# Mutational Analysis of a Minibinder Against an Anti-Sigma Factor Antagonist

The target is a bacterial anti-sigma factor antagonist.

Target sequence: MQIQDRKVDDILVVQPLEKRIDASVATEFKGKMVDWINTGSTRIVLDLSNVDFIDSSGLGAIVSSLKTIGNNGDLVISGIKETVMSLFRLTRMNRVFQIFSSEQEAIQALSKR

Starting binder sequence: LNKRIKKALEKLLKKKVKDVKKMANLAIKAMKKLGAISYEMEIEGDDVTVKFYFKDGTTLTVWFFKLKPREEEEEEEEEDEDGERVFFLYNLVQ

Computed backbone of the complex, before any changes:
């Protein structure tokens, strides 16, 4: 699974390069997220601007990442496409995650915390 | 069957149940009414996963968990709880 990551101050920006986050990559994606969180990166922007599709396994990995952060930080979403937003709305995960139209807006929101 | 399962899960998601096991039990009752012939339950920490088996080979796996919604201010004012609500994700396979 191809993922770009970078730091802006203490914020980790994670951008999957895959067009799909599904059962074929969900375990690997979760593993990378958990590893970053366990090594101290607990304020995360997940940029989904390249992602055309997420299934329940992919969304499960995102939810598991937030649960791993717990009260030690936050995970926010940027660049979500309508197909993926529909899944978030269907599962009510749009009530759990803050969603921003751009990576920069997400970074700014986390910087104020 | 698939459409009926999805509608039942949508109704379940609207319930204000704050106990993961209670929500799972409500799901079990609903799926039995829809013809589930058996189920398997796994408890992992505070989470519950239930896999339902239907006669036509359809399977439904539901993962129940708690998270704090970002609009919890409306809920936090009333209770001493940590503001968490029960959510679930599911996978329906035919």
């Amino acid at each position: 699974m191809q993922i770009q990551d970078r730091k802006v101050d203490d914020i980790l920006v994670v951008q999957p390069l895959e067009k799909r986050i599904d059962a074929s990559v969900a375990t690997e994606f979760k593993g990378k997220m958990v590893d970053w969180i366990n090594t101290g990166s607990t304020r995360i922007v997940l940029d989904l601007s390249n992602v055309d599709f997420i299934d329940s396994s992919g969304l499960g990995a995102i939810v598991s990442s937030l649960k791993t952060i717990g009260n030690n930080g936050d995970l926010v979403i940027s660049g979500i496409k309508e197909t993926v937003m529909s899944l978030f709305r269907l599962t009510r995960m749009n009530r759990v995650f803050q969603i921003f139209s751009s990576e920069q807006e997400a970074i700014q929101a986390l910087s104020k915390r | 069957l698939n459409k009926r399962i999805k509608k039942a899960l949508e109704k379940l998601l609207k319930k204000k149940v704050k106990d993961v096991k209670k929500m799972a039990n409500l799901a079990i009752k609903a799926m039995k009414k829809l013809g589930a012939i058996s189920y398997e339950m796994e408890i992992e920490g505070d989470d519950v996963t239930v896999k339902f088996y239907f006669k036509d080979g359809t399977t439904l796996t539901v993962w129940f968990f708690k998270l704090k919604p970002r609009e919890e201010e409306e809920e936090e004012e009333e209770e001493d709880e940590d503001g968490e609500r029960v959510f679930f994700l599911y996978n329906l396979v035919q």

All structures and binding outcomes described here are predictions from a modeled interface, not measurements.

## 1. K68R and L89Y

The starting binder is the first template, the best design so far on which mutations are made. Its loop residue K68 has no stable target contact, while L89, in strand 4, rests against target L59 and T91. Together, K68R and L89Y are predicted to destabilize the complex severely. No reliable bound structure emerges. Tyrosine may be too bulky for the leucine's site, but the two effects cannot be separated.

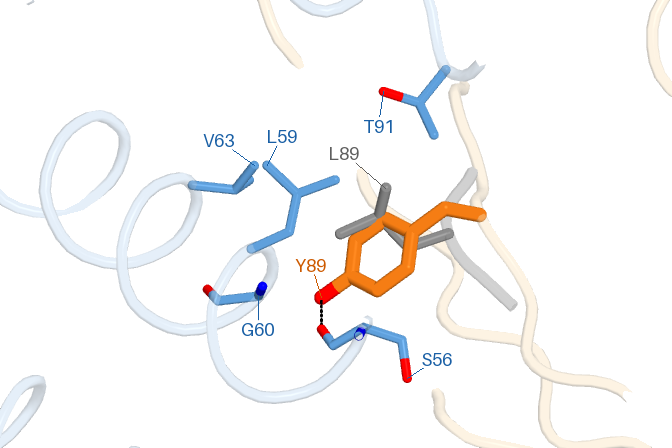
L89Y near target L59, V63 and T91, with the old side chain gray, the new one orange and target residues blue. The close-ups each come from a single predicted structure, whose polar contacts are dashed; the text counts only contacts that most of the models share.

## 2. K14Q

K14Q neutralizes a lysine in binder helix 1 that grazes target R92. Predicted stability is essentially unchanged, and the template stays. Glutamine makes equally marginal contact, suggesting that removing the positive charge alone achieves little.

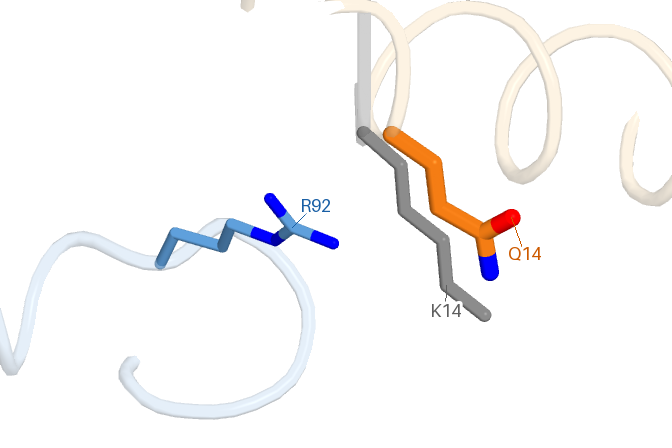
K14Q beside target R92.

## 3. L67F and L89R

Binder L67, in strand 3, lies against target L66, K67 and V96, and binder L89 against target L59 and T91. Strong destabilization is predicted for L67F with L89R. The binder cannot be placed with confidence. A charge in a largely nonpolar site, crowding by phenylalanine, or both could be responsible.

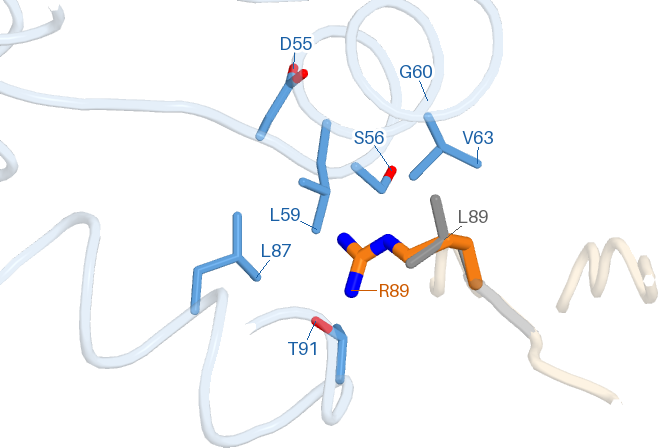
L89R, overlaid on the template's pose, near target D55, L59, L87 and T91.

## 4. K14W and L67D

K14W enlarges the binder residue skirting target R92, while L67D replaces the leucine against target L66, K67 and V96. The pair is predicted to destabilize the complex greatly, and the binding geometry is uncertain. Burying a carboxylate is a plausible cost, although the tryptophan may also contribute.

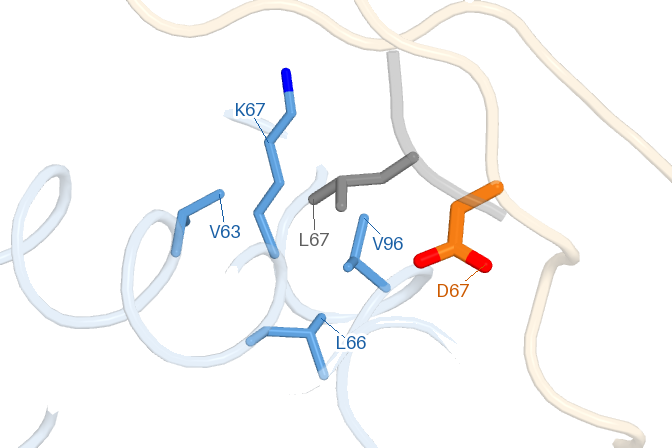
L67D among target V63, L66, K67 and V96.

## 5. F65N

F65N removes a ring in binder strand 3 that contacts target V63, K67 and M93. This mutation is predicted to destabilize the complex. Asparagine only brushes target K67, and binder W63 loses its packing against that lysine. Binder L67 picks up target V63 and M93, perhaps partly making up for the missing hydrophobic surface.

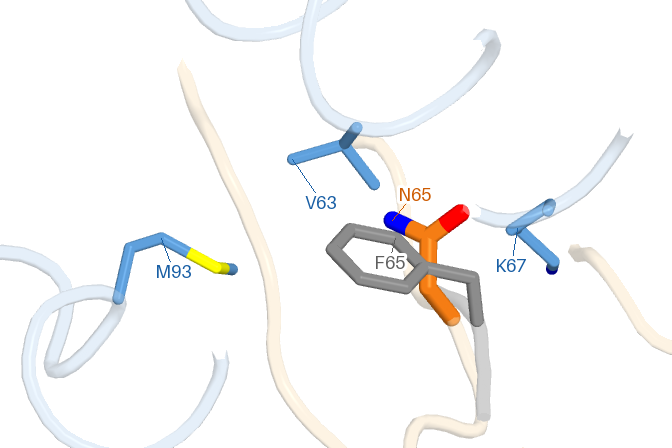
F65N with target V63, K67 and M93.

## 6. D47N and K66H

D47N and K66H alter binder residues that engage target K67: D47, in strand 2, by a salt bridge, and K66, in strand 3, by a backbone hydrogen bond. The modeled complex is strongly destabilized. Histidine keeps the backbone bond, but N47 scarcely reaches the lysine, and binder F65 loses target M93. The broken salt bridge is a likely cause, though this design does not isolate it.

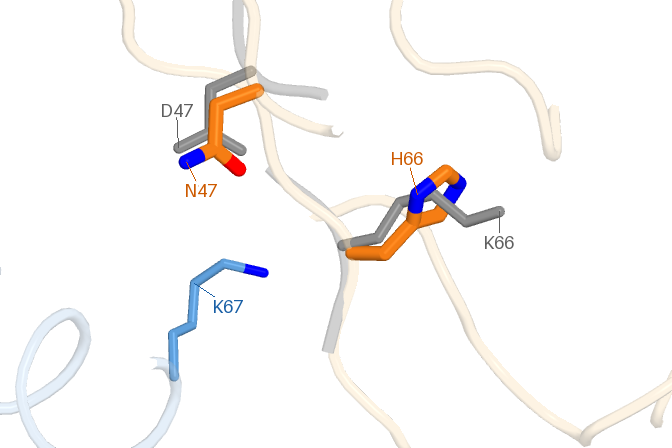
K66H and D47N around target K67.

## 7. K14D

K14D reverses the charge of the binder lysine at the fringe of target R92. It is predicted to stabilize the complex, and this design becomes the template. D14 forms a salt bridge with that arginine. Since glutamine makes little difference here, the gain probably comes from the new attraction more than from relief of repulsion.

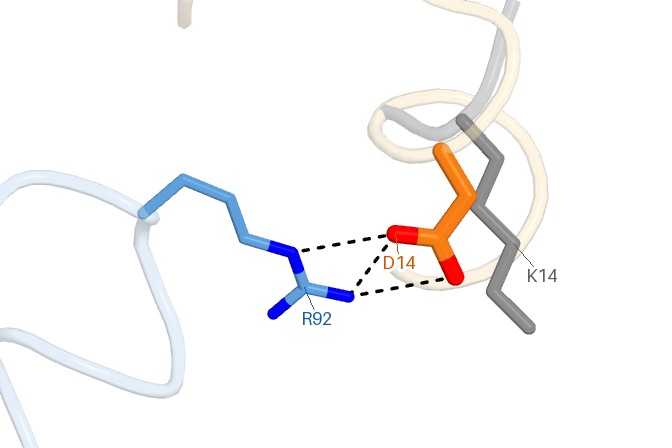
K14D beside target R92.

## 8. E73A

E73A trims a binder loop glutamate with no persistent target contact. The prediction is neutral, so the mutation is not kept. Alanine likewise stays clear of the target. Binder R70 loses a hydrogen bond to the backbone of target N94, apparently at little cost.

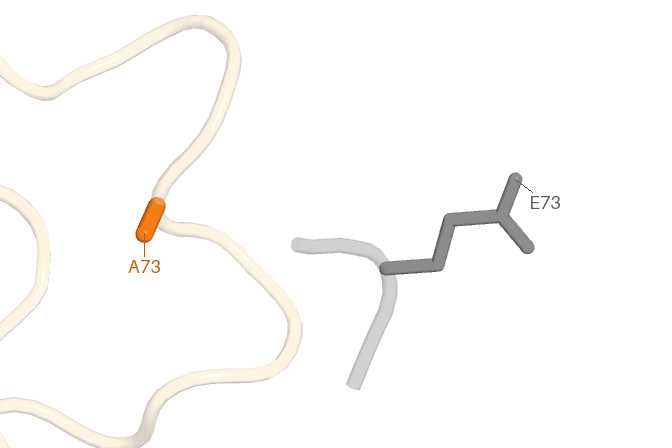
E73A, with the old binder overlaid on the new pose and no target residue near enough to draw.

## 9. L13S

L13S replaces a leucine in binder helix 1 that nestles against target T91 and R92. A large destabilization of the complex is predicted. Serine retains only glancing contact with target R92, and is probably too short and polar to cover the threonine's methyl group and the arginine's aliphatic stem.

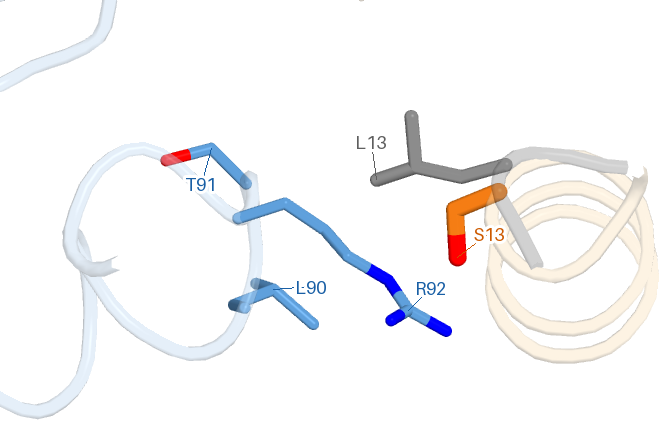
L13S near target L90, T91 and R92.

## 10. K66W

In the current template, binder K66 is only in faint contact with target K67. K66W is predicted to destabilize the complex sharply. W66 makes a backbone hydrogen bond to that lysine, and binder R70 gains a salt bridge with target D74. However, R70 loses its hydrogen bonds to the target backbone at N94 and F97, and binder L13 no longer packs against target T91. The bulky ring may shift how the binder sits, at a cost that the new contacts do not repay.

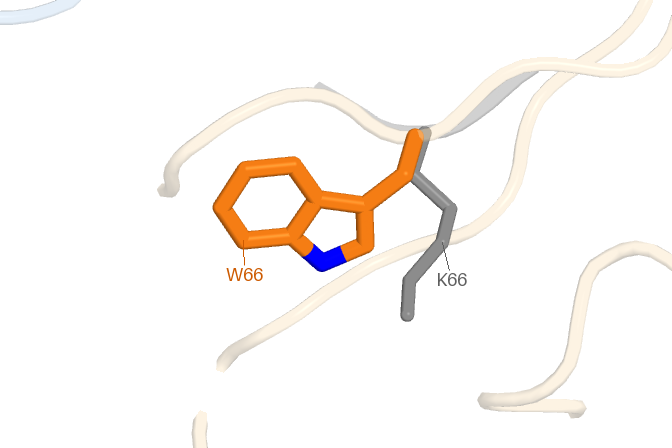
K66W, with no target residue close enough to show.

## 11. P69V and E74A

In the binder loop, P69 lightly contacts target R95 and V96, and E74 forms a salt bridge with R95. The combination of P69V and E74A is predicted to stabilize the complex and joins K14D in the template. The salt bridge disappears, leaving A74 at the edge of target R95, but binder V69 and E75 now pack against that arginine. Binder E73 adds a backbone hydrogen bond to it, and binder K68 hydrogen bonds to target N71. The loop seems to fit more closely, though neither mutation can be credited alone.

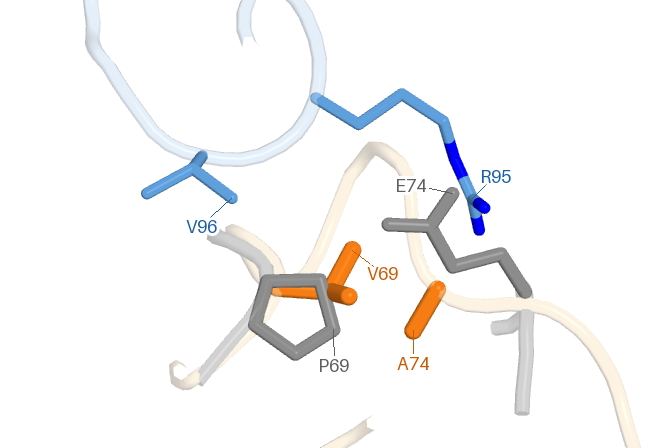
P69V and E74A beside target R95 and V96.

## 12. L67G and R70K

L67G deletes the binder side chain against target L66, K67 and V96. R70K changes a loop arginine that hydrogen bonds to the target backbone at N94, R95 and F97 and lies along target V96, F97 and Q98. Together they are predicted to destabilize the complex severely. Glycine makes no lasting contact. Lysine keeps the main-chain bond to target R95 and the packing against V96 and Q98, but loses N94 and F97. Binder K68 and E73 also lose their hydrogen bonds to the target. The missing leucine and the loss of arginine's branched array of hydrogen bond donors may both matter.

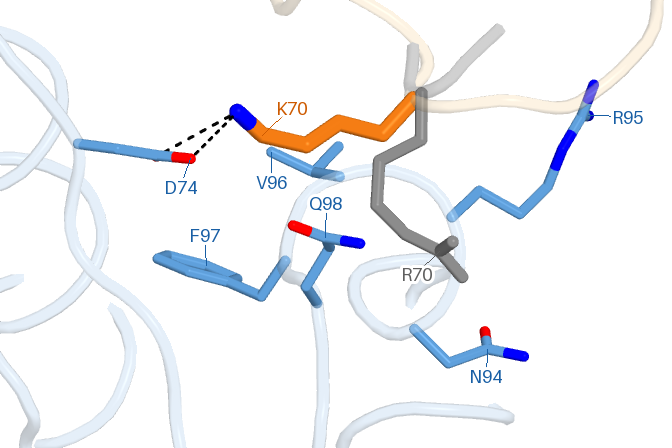
R70K with target N94, R95, V96, F97 and Q98.

## 13. Q94N

Q94N shortens the binder's C-terminal residue, which has no consistent target contact. The modeled complex is about as stable as before, and the template is retained. Asparagine is equally unengaged, as expected outside the interface.

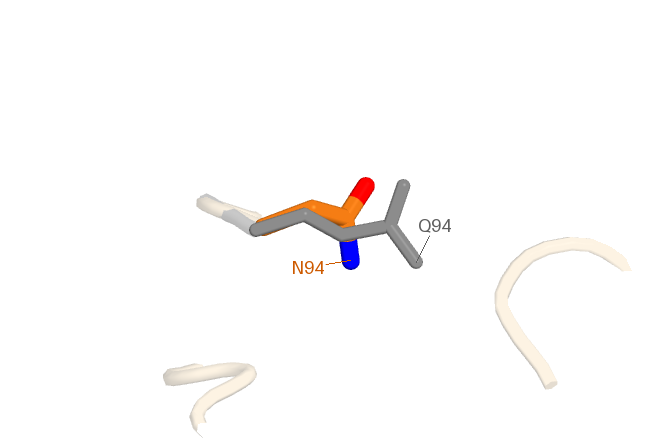
Q94N, with no target residue within drawing range.

## 14. N91H

Binder N91, in strand 4, just reaches target S56. N91H is predicted neither to stabilize nor to destabilize the complex appreciably, and is not adopted. Histidine makes the same slight contact, suggesting a peripheral position.

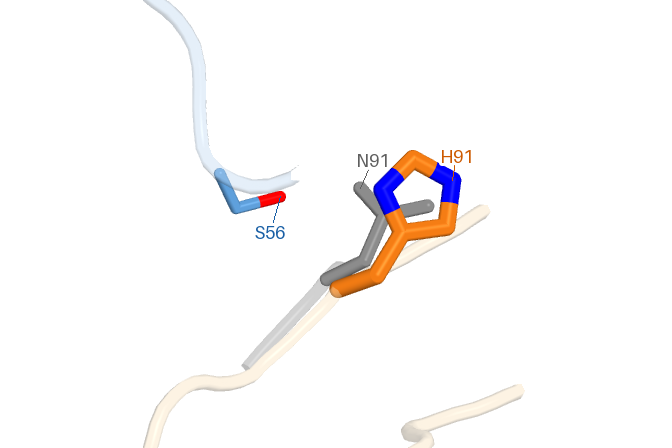
N91H beside target S56.

## 15. E75D

E75D shortens a binder loop glutamate that leans on target R95. Predicted stability holds roughly level, leaving the template as it is. Aspartate hardly contacts the arginine, but binder E73 gains a salt bridge with it, so neighboring acids may compensate for one another.

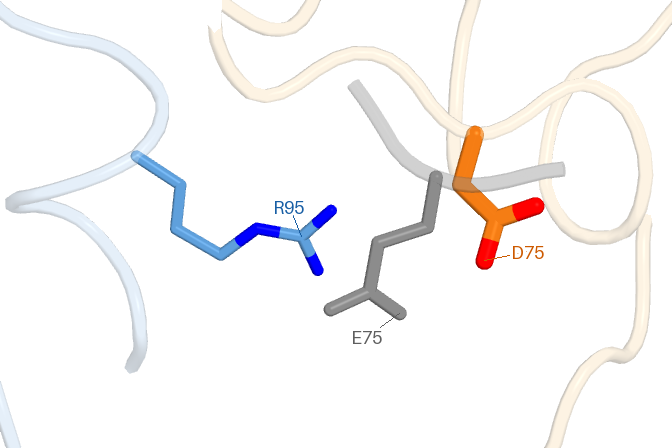
E75D beside target R95.

## 16. L89A

L89A truncates the binder leucine that covers target L59 and T91. This single mutation is predicted to destabilize the complex strongly. Alanine has no sustained target contact, and binder E75 loses its packing against target R95. New contacts, from binder E10 to target L90 and from binder L67 to target V63 and M93, apparently cannot offset the gap left by leucine.

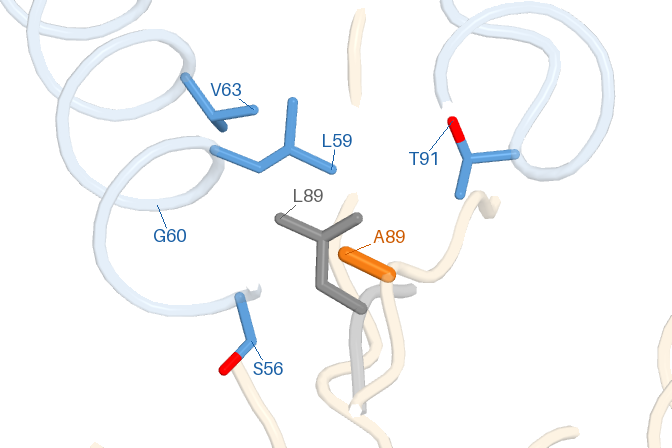
L89A near target L59, V63 and T91.

## The final design and what the target favors

The best design is design 11, which carries K14D, P69V and E74A. Its interface is modeled with confidence, and its complex is predicted to be far more stable than the starting one.

Final binder sequence: LNKRIKKALEKLLDKKVKDVKKMANLAIKAMKKLGAISYEMEIEGDDVTVKFYFKDGTTLTVWFFKLKVREEEAEEEEEDEDGERVFFLYNLVQ

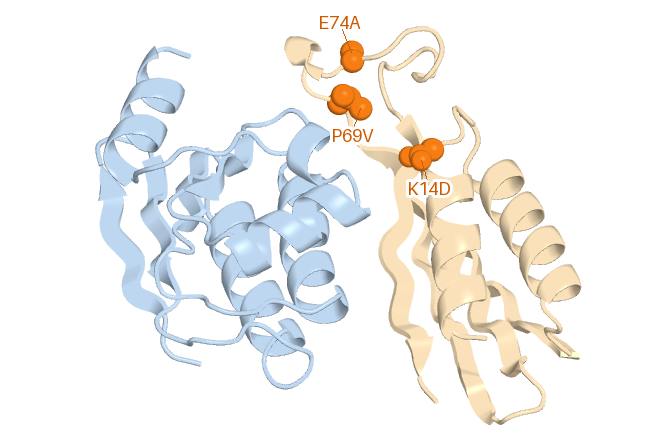
The final complex, with the target pale blue, the binder pale orange and the side chains changed by K14D, P69V and E74A as orange spheres.

The predictions favor a hydrophobic binder face, formed by L13, W63, F65, L67, F87 and L89, over the target surface around L59, V63, L66, T91, M93 and V96. Single mutations support leucine at positions 13 and 89 and phenylalanine at 65. The case for L67 rests on paired mutations, and that for W63 and F87 on modeled contacts alone.

Around this face, the predictions favor acids opposite the target's basic residues: binder D14 at target R92 and, less certainly, binder D47 at target K67. In the loop, they favor V69 with A74 near target R95, which has a salt bridge to binder E78 in the final model. Arginine is probably preferred at binder position 70, where it bonds to the target backbone.

They argue against small or polar replacements on the hydrophobic face, against tryptophan at binder position 66, and, more tentatively, against added bulk or charge at binder positions 67 and 89.